A tryptophan is the only aromatic residue at this site, a helical surface where leucines lie among charged side chains. The target is a type I restriction modification DNA specificity domain-containing protein from Pseudomonadaceae, and the binder is a 66-residue miniprotein.

Target sequence: MPNPSFKLSDVADVRSGYTFRGALEHDPAGDIRVLQIKDLRQSSAIEPDTLTAVSWDARTSPPLLQSGDIAVIARGDNNKAALFTGQQPVVATSQFFIVSTKKQDVLPEYLCWLINLPQSQRSLERSGSAIQAISKASLMDMKIPLPPLATQQKLIALQALWDEEDELITRLQTNREQMLQGIYQHLIKD

Starting binder sequence: MESMFDKFIENFENLPPEEVLELLDVHLRILQIALEILDPDSEVGKEVKKAYDKAVKLYEKYKKKQ

The two are predicted to dock like this:
Amino acid sequence: MPNPSFKLSDVADVRSGYTFRGALEHDPAGDIRVLQIKDLRQSSAIEPDTLTAVSWDARTSPPLLQSGDIAVIARGDNNKAALFTGQQPVVATSQFFIVSTKKQDVLPEYLCWLINLPQSQRSLERSGSAIQAISKASLMDMKIPLPPLATQQKLIALQALWDEEDELITRLQTNREQMLQGIYQHLIKD
Amino acid sequence: MESMFDKFIENFENLPPEEVLELLDVHLRILQIALEILDPDSEVGKEVKKAYDKAVKLYEKYKKKQ
Repeated sequence: MPNPSFKLSDVADVRSGYTFRGALEHDPAGDIRVLQIKDLRQSSAIEPDTLTAVSWDARTSPPLLQSGDIAVIARGDNNKAALFTGQQPVVATSQFFIVSTKKQDVLPEYLCWLINLPQSQRSLERSGSAIQAISKASLMDMKIPLPPLATQQKLIALQALWDEEDELITRLQTNREQMLQGIYQHLIKD
Repeated sequence: MESMFDKFIENFENLPPEEVLELLDVHLRILQIALEILDPDSEVGKEVKKAYDKAVKLYEKYKKKQ
């Protein structure tokens, strides 16, 4: 029964995102996209075309996200993780920790899903009185159960089906609400 | 106590059979994967099995209405 269990640091490298100096100004000619916490408020997906664009003019190469990297929001009490799967150049700000898998039998999709589970989120330790942030150490110590790859794939598929189911239910509820509004409008015209 | 399946079917009231079948198809696929993962003797595993059996029966009912 028991799957082997690891710490996050055993299966991934964890680094801080990049510290930008000053406010970011959108540059339509910029070829580097910047992931900020605001970009994940309403979406669980990193959508590079919607991100602030900048021209990279620092002396060092931009610390780009690689496909399979996971950006974890480090600030506040909603520490959502988002998986990067694209090829477009994206740099995450220092308000994120970046998790890069280093074990071949751990799917990045599974790890991202696991980090987002309420049980995993509750295990994170936060510090600070005004603006709370998760400690890098508590993220690195997160318990990572590691079932076979086939089970990891099934869990990912299950989440995708749940998302599809939620969309269908929302559509049906919206249709009911629209029908009720139409019925009411009909009734009050008498 | 409402069962897991009873909570799910709250959304079916007065829906066309084809929309109900679409939702049940997705729900059955979810339950099938869950049964492959969960311990069948656990409380959750038993609840999922009951939900699956009820969903199959309801699917067959709505299929006949089509």

All structures here are computed, and whether a substitution helps or hinders binding is likewise a prediction, untested by experiment.

The binder's second helix initially lies along the target from Lys154 to Leu172, passing the tryptophan, Trp162. Residues numbered above 66 always belong to the target, and the others named belong to the binder. Each candidate is made from and compared with the template, the best design so far.

## Candidate 1: Glu19 to Ser

Changing Glu19 to Ser is predicted to leave binding about the same. Early in the second helix, the glutamate rests against target Leu172, which the shorter serine only grazes. That contact appears to contribute little, and the template stands.

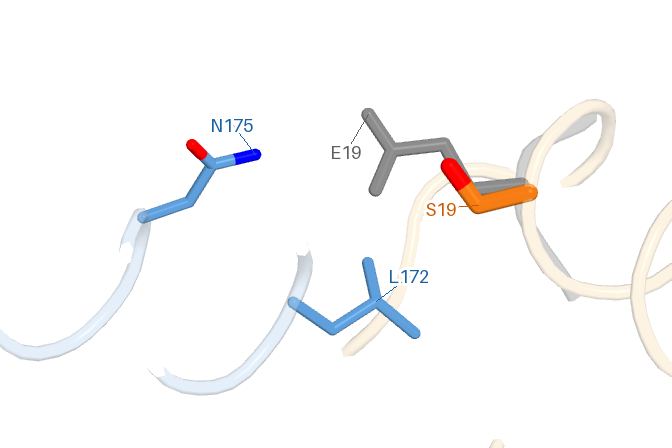
Glu19 to Ser beside target Leu172 and Asn175, with the old side chain gray, the new one orange and target residues blue. Only one of the repeated predictions is pictured each time, with dashes for its possible hydrogen bonds; the text counts only contacts that most of the models share.

## Candidate 2: Glu10 to Lys, Asn11 to Phe

With Glu10 to Lys and Asn11 to Phe, the binder is less likely to bind, by the model. Glu10, in the first helix, has no stable target contact, and Asn11, in the following loop, only brushes Arg176. The candidate has no reliable placement, and the effects of the charge reversal and the new ring cannot be separated. Neither is kept.

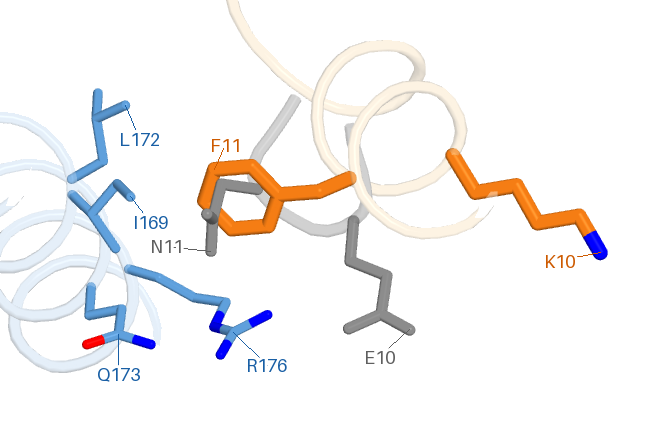
Asn11 to Phe and Glu10 to Lys, with target Ile169, Leu172, Gln173 and Arg176.

## Candidate 3: Glu13 to Gln, Glu19 to Asp

Combining Glu13 to Gln with Glu19 to Asp makes no appreciable difference to predicted binding. Loop position 13 has no lasting target contact with either residue, and aspartate lies against Leu172 as glutamate does. Position 19 again tolerates a shorter side chain. The template is unchanged.

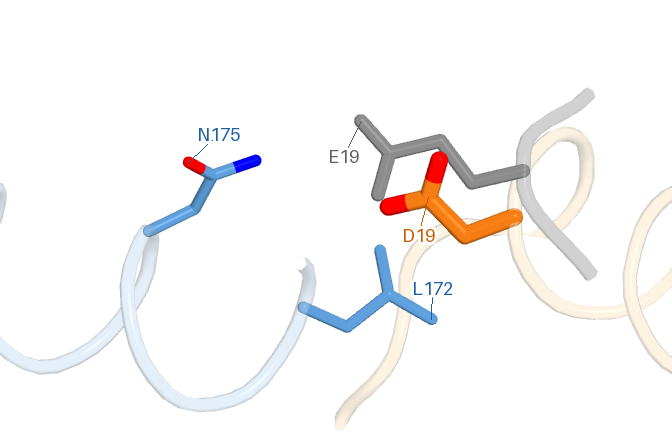
Glu19 to Asp near target Leu172 and Asn175.

## Candidate 4: Leu23 to Val

Leu23 to Val is predicted to improve binding. Both residues pack from the second helix against target Leu168, while Phe8 in the first helix moves from Glu165 to Ile169. The smaller valine may let the helices settle so that this ring meets a more hydrophobic partner. The candidate becomes the template.

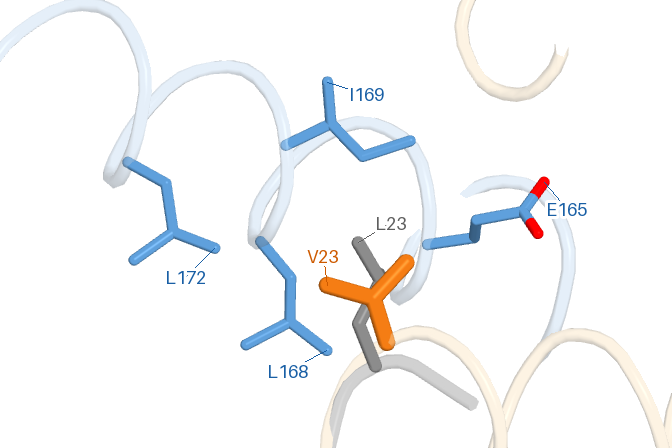
Leu23 to Val among target Glu165, Leu168, Ile169 and Leu172.

## Candidate 5: Ile30 to Thr

The model finds binding less likely after Ile30 to Thr. The isoleucine occupies the middle of the interface, against target Leu158, Leu161, Trp162 and Glu165, and the threonine variant cannot be placed with confidence. Threonine probably fills less of this largely nonpolar patch and brings a hydroxyl that is costly to bury. Ile30 stays.

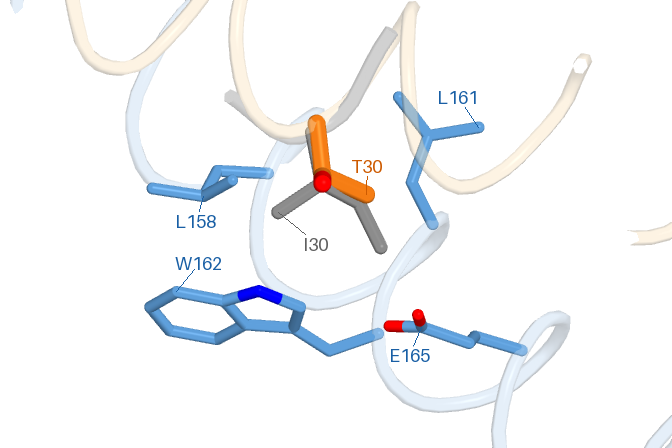
Ile30 to Thr with target Leu158, Leu161, Trp162 and Glu165.

## Candidate 6: Glu22 to Tyr

Replacing Glu22 with Tyr is predicted to impair binding. This second-helix glutamate lies against target Leu168 and forms a salt bridge with Arg171. The variant's position is uncertain, but a neutral ring cannot maintain the charge pair, which may explain the decline. The substitution is dropped.

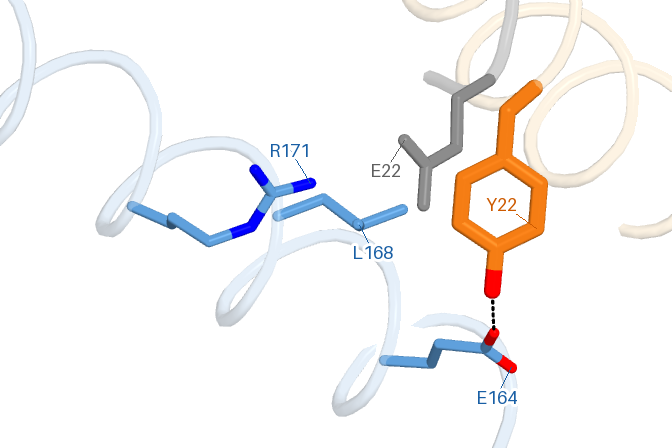
Glu22 to Tyr near target Glu164, Leu168 and Arg171.

## Candidate 7: Ile33 to Phe

Ile33 to Phe leaves the binder far less likely to bind, by the model. One helical turn beyond Ile30, Ile33 fits against target Lys154 and Leu158. No dependable arrangement emerges with phenylalanine. As both residues are hydrophobic, the ring's bulk and shape are the likelier problem, and it is not retained.

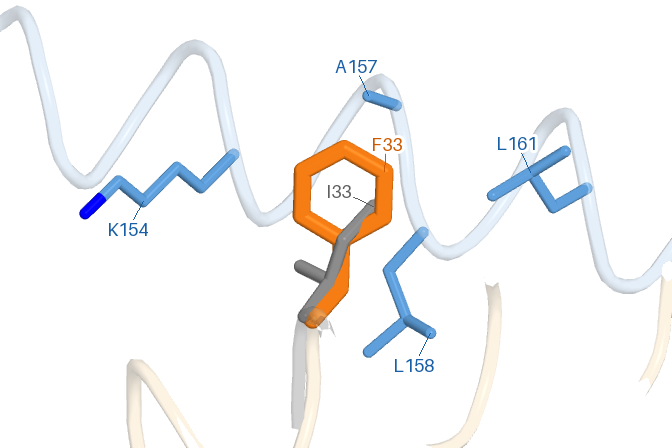
Ile33 to Phe with target Lys154, Ala157, Leu158 and Leu161.

## Candidate 8: Ile33 to Tyr

Ile33 to Tyr is predicted to impair binding. A well-defined complex, with isoleucine against Lys154 and Leu158, again gives way to an uncertain one. Both aromatic results suggest limited room here, although the contacts do not explain why tyrosine costs less than phenylalanine. The template keeps Ile33.

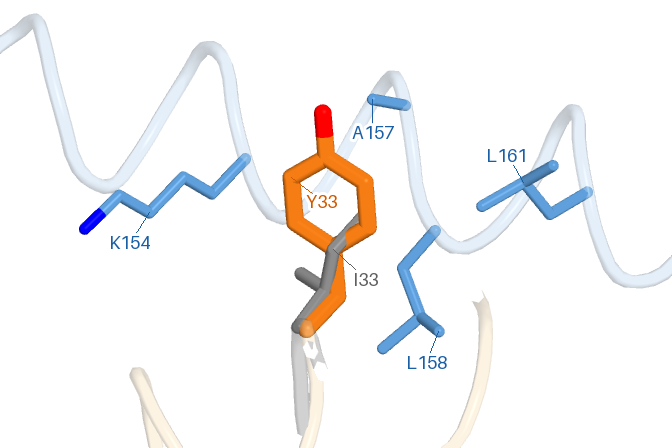
Ile33 to Tyr with target Lys154, Ala157, Leu158 and Leu161.

## Candidate 9: Phe5 to Arg

Binding is predicted to suffer when Phe5 changes to Arg. Phe5, in the first helix, makes only glancing contact with target Glu165, and the variant is not reliably docked despite offering that residue an opposite charge. So small a contact hardly accounts for the result, and the ring may instead support the binder's own fold. Phe5 remains.

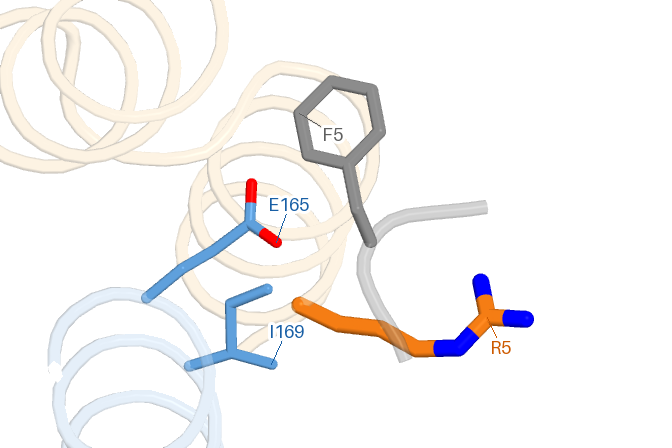
Phe5 to Arg, overlaid on the earlier design's pose, near target Glu165 and Ile169.

## Candidate 10: Asn11 to Arg, Val26 to Ile

Together, Asn11 to Arg and Val26 to Ile make binding more likely, by the model. Asn11 only skims target Arg176, whereas the longer arginine also lightly touches Ile169 and Gln173. In the second helix, Ile26 keeps the valine's packing on Glu164, Glu165 and Leu168 but not on Leu161.

Elsewhere, Phe8 regains Glu165, Phe12 meets Ile169, and Arg29 forms a salt bridge with Glu164. These additions suggest a closer overall fit, though neither substitution can be credited alone. Both enter the template.

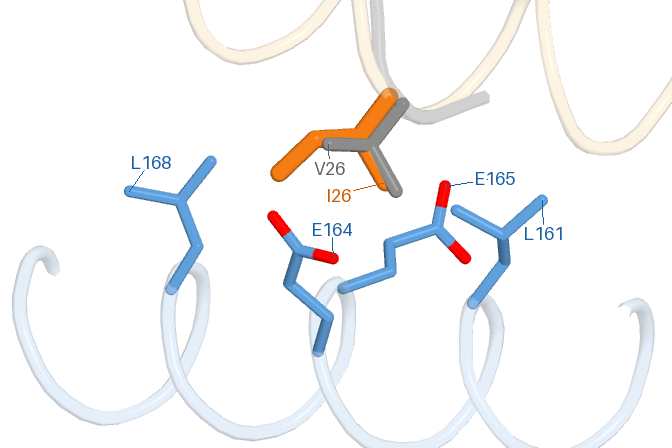
Val26 to Ile among target Leu161, Glu164, Glu165 and Leu168.

## Candidate 11: Ile33 to Val

Predicted binding holds steady with Ile33 to Val. Valine preserves the packing against target Lys154 and Leu158 but gives up Ala157, and neighboring Ile30 loses Leu158. Set beside the aromatic variants, this suggests that position 33 accommodates a little less bulk more easily than a ring. With no clear gain, Ile33 stays.

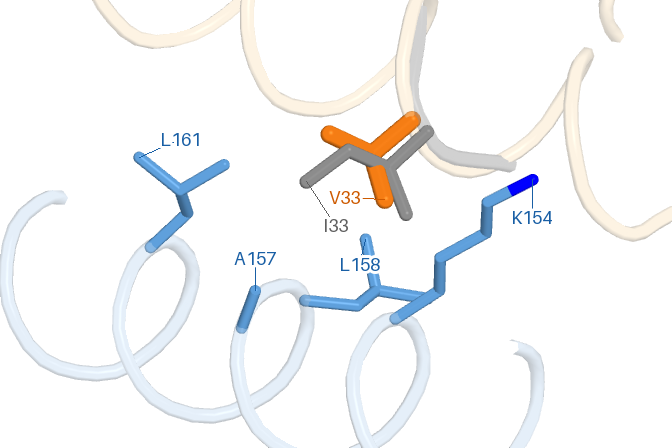
Ile33 to Val with target Lys154, Ala157, Leu158 and Leu161.

## Candidate 12: Arg29 to Tyr

Arg29 to Tyr is predicted to impair binding severely. From the middle of the second helix, arginine packs against target Leu161 and pairs its charge with Glu164. The tyrosine variant has no trustworthy placement. A rigid, neutral ring presumably cannot serve both neighbors as the long, charged side chain does, and Arg29 is kept.

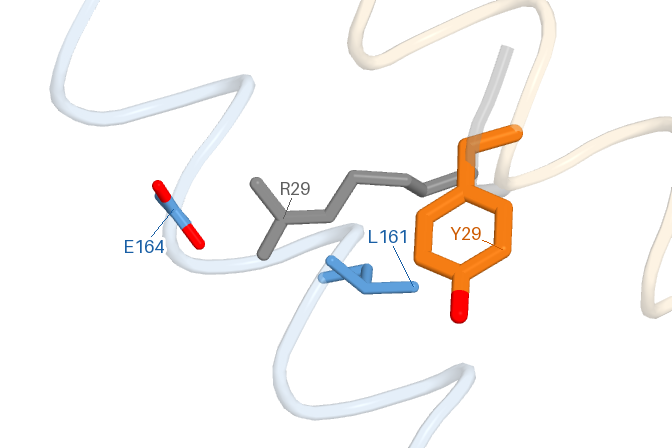
Arg29 to Tyr beside target Leu161 and Glu164.

## Candidate 13: Ile37 to Pro

After Ile37 to Pro, the binder is much less likely to bind, by the model. Ile37 covers target Lys154 and Leu155 near the end of the second helix, and the variant's docking is unresolved. Proline is shorter and lacks a backbone hydrogen-bond donor, so it may both reduce packing and distort the helix. It is not carried forward.

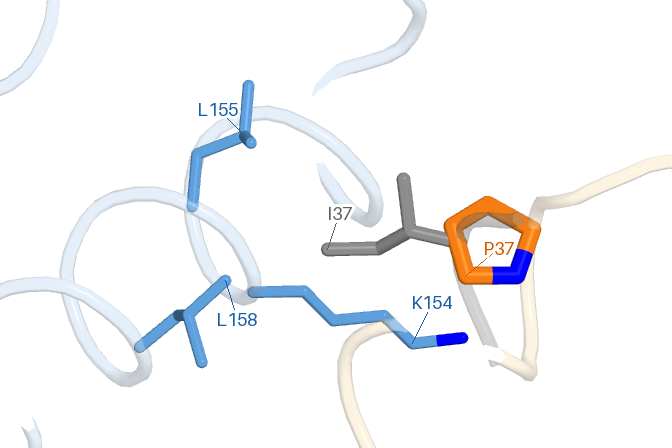
Ile37 to Pro near target Lys154, Leu155 and Leu158.

## Candidate 14: Glu36 to Arg

A large drop in predicted binding follows Glu36 to Arg. Late in the second helix, Glu36 lies against target Lys154 and forms a salt bridge with it. The variant yields no convincing complex, plausibly because arginine turns that attraction into repulsion. The template retains Glu36.

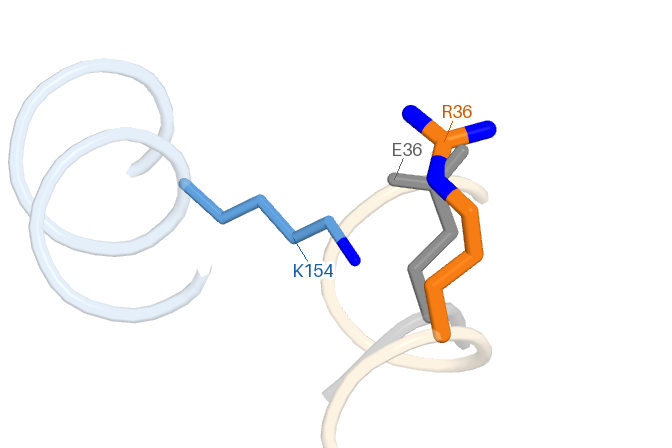
Glu36 to Arg beside target Lys154.

## Candidate 15: Leu15 to Phe

Leu15 to Phe is predicted to improve binding greatly. From the loop before the second helix, leucine scarcely reaches target Leu172, whereas phenylalanine packs against both Leu172 and Arg176. Glu19 also returns to Leu172, while Phe12 leaves it. The broad ring probably covers nonpolar surface left open by leucine, and such rings also sit well against arginine. This candidate becomes the template.

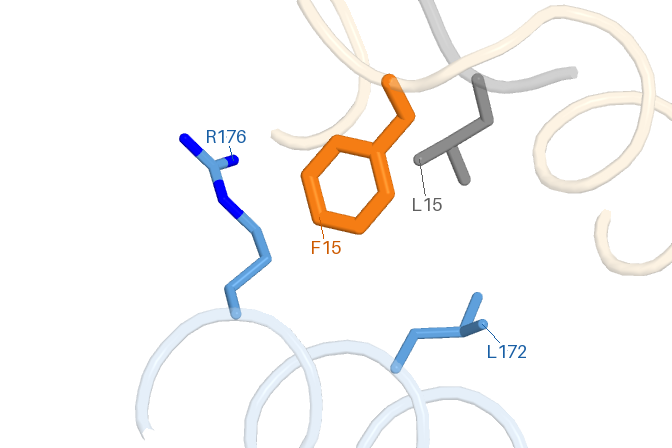
Leu15 to Phe with target Leu172 and Arg176.

## Candidate 16: Glu60 to Lys

With Glu60 to Lys, the binder is about as likely to bind as before, by the model. Neither side chain at this third-helix position makes sustained contact with the target, which probably explains why the charge reversal matters so little. The template stands.

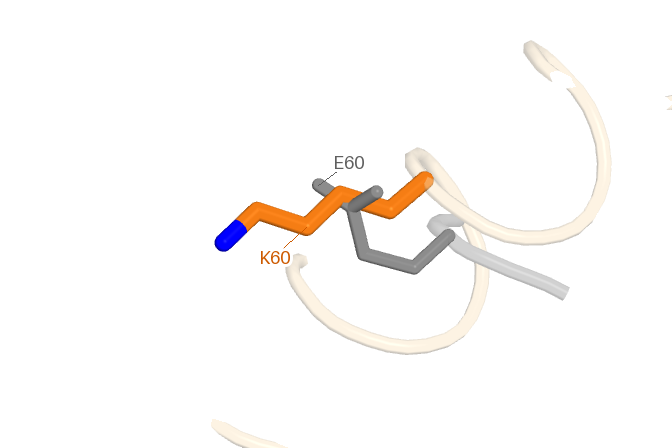
Glu60 to Lys, with no target residue close enough to be drawn.

## The final design and what the target favors

The best design is candidate 15, which carries Asn11 to Arg, Leu15 to Phe, Leu23 to Val and Val26 to Ile. Its interface is modelled with confidence, and it is far more likely to bind than the starting design, by the model.

Final binder sequence: MESMFDKFIERFENFPPEEVLEVLDIHLRILQIALEILDPDSEVGKEVKKAYDKAVKLYEKYKKKQ

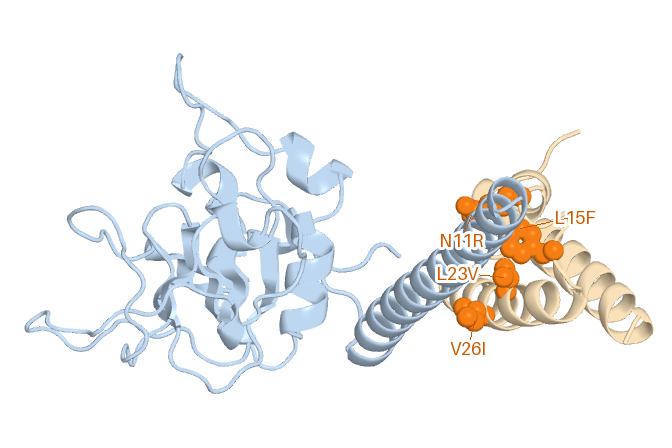
The final complex, with the target pale blue, the binder pale orange and side chains that differ from the start as orange spheres.

The predictions favor a helix that presents branched aliphatic side chains to the target's leucines: Val23 and Ile26 against Leu168, Ile30 against Leu158, Leu161 and Trp162, isoleucine or valine at 33 against Leu158, and Ile37 against Leu155. Aromatic bulk suits one end of the site, where Phe15 covers Leu172 and Arg176 and the untested Phe8 and Phe12 meet Ile169.

Complementary charges are favored alongside, with Arg29 facing Glu164 and Glu36 facing Lys154. Glu22 is also preferred to tyrosine, although its bridge to Arg171 is not among the final contacts. His27 hydrogen-bonds to Glu165 but is never varied. Positions 13, 19 and 60 tolerate the changes tried.

The predictions argue against a small polar residue at 30, aromatic rings at 22, 29 or 33, a positive charge at 36, proline at 37 and arginine in place of Phe5.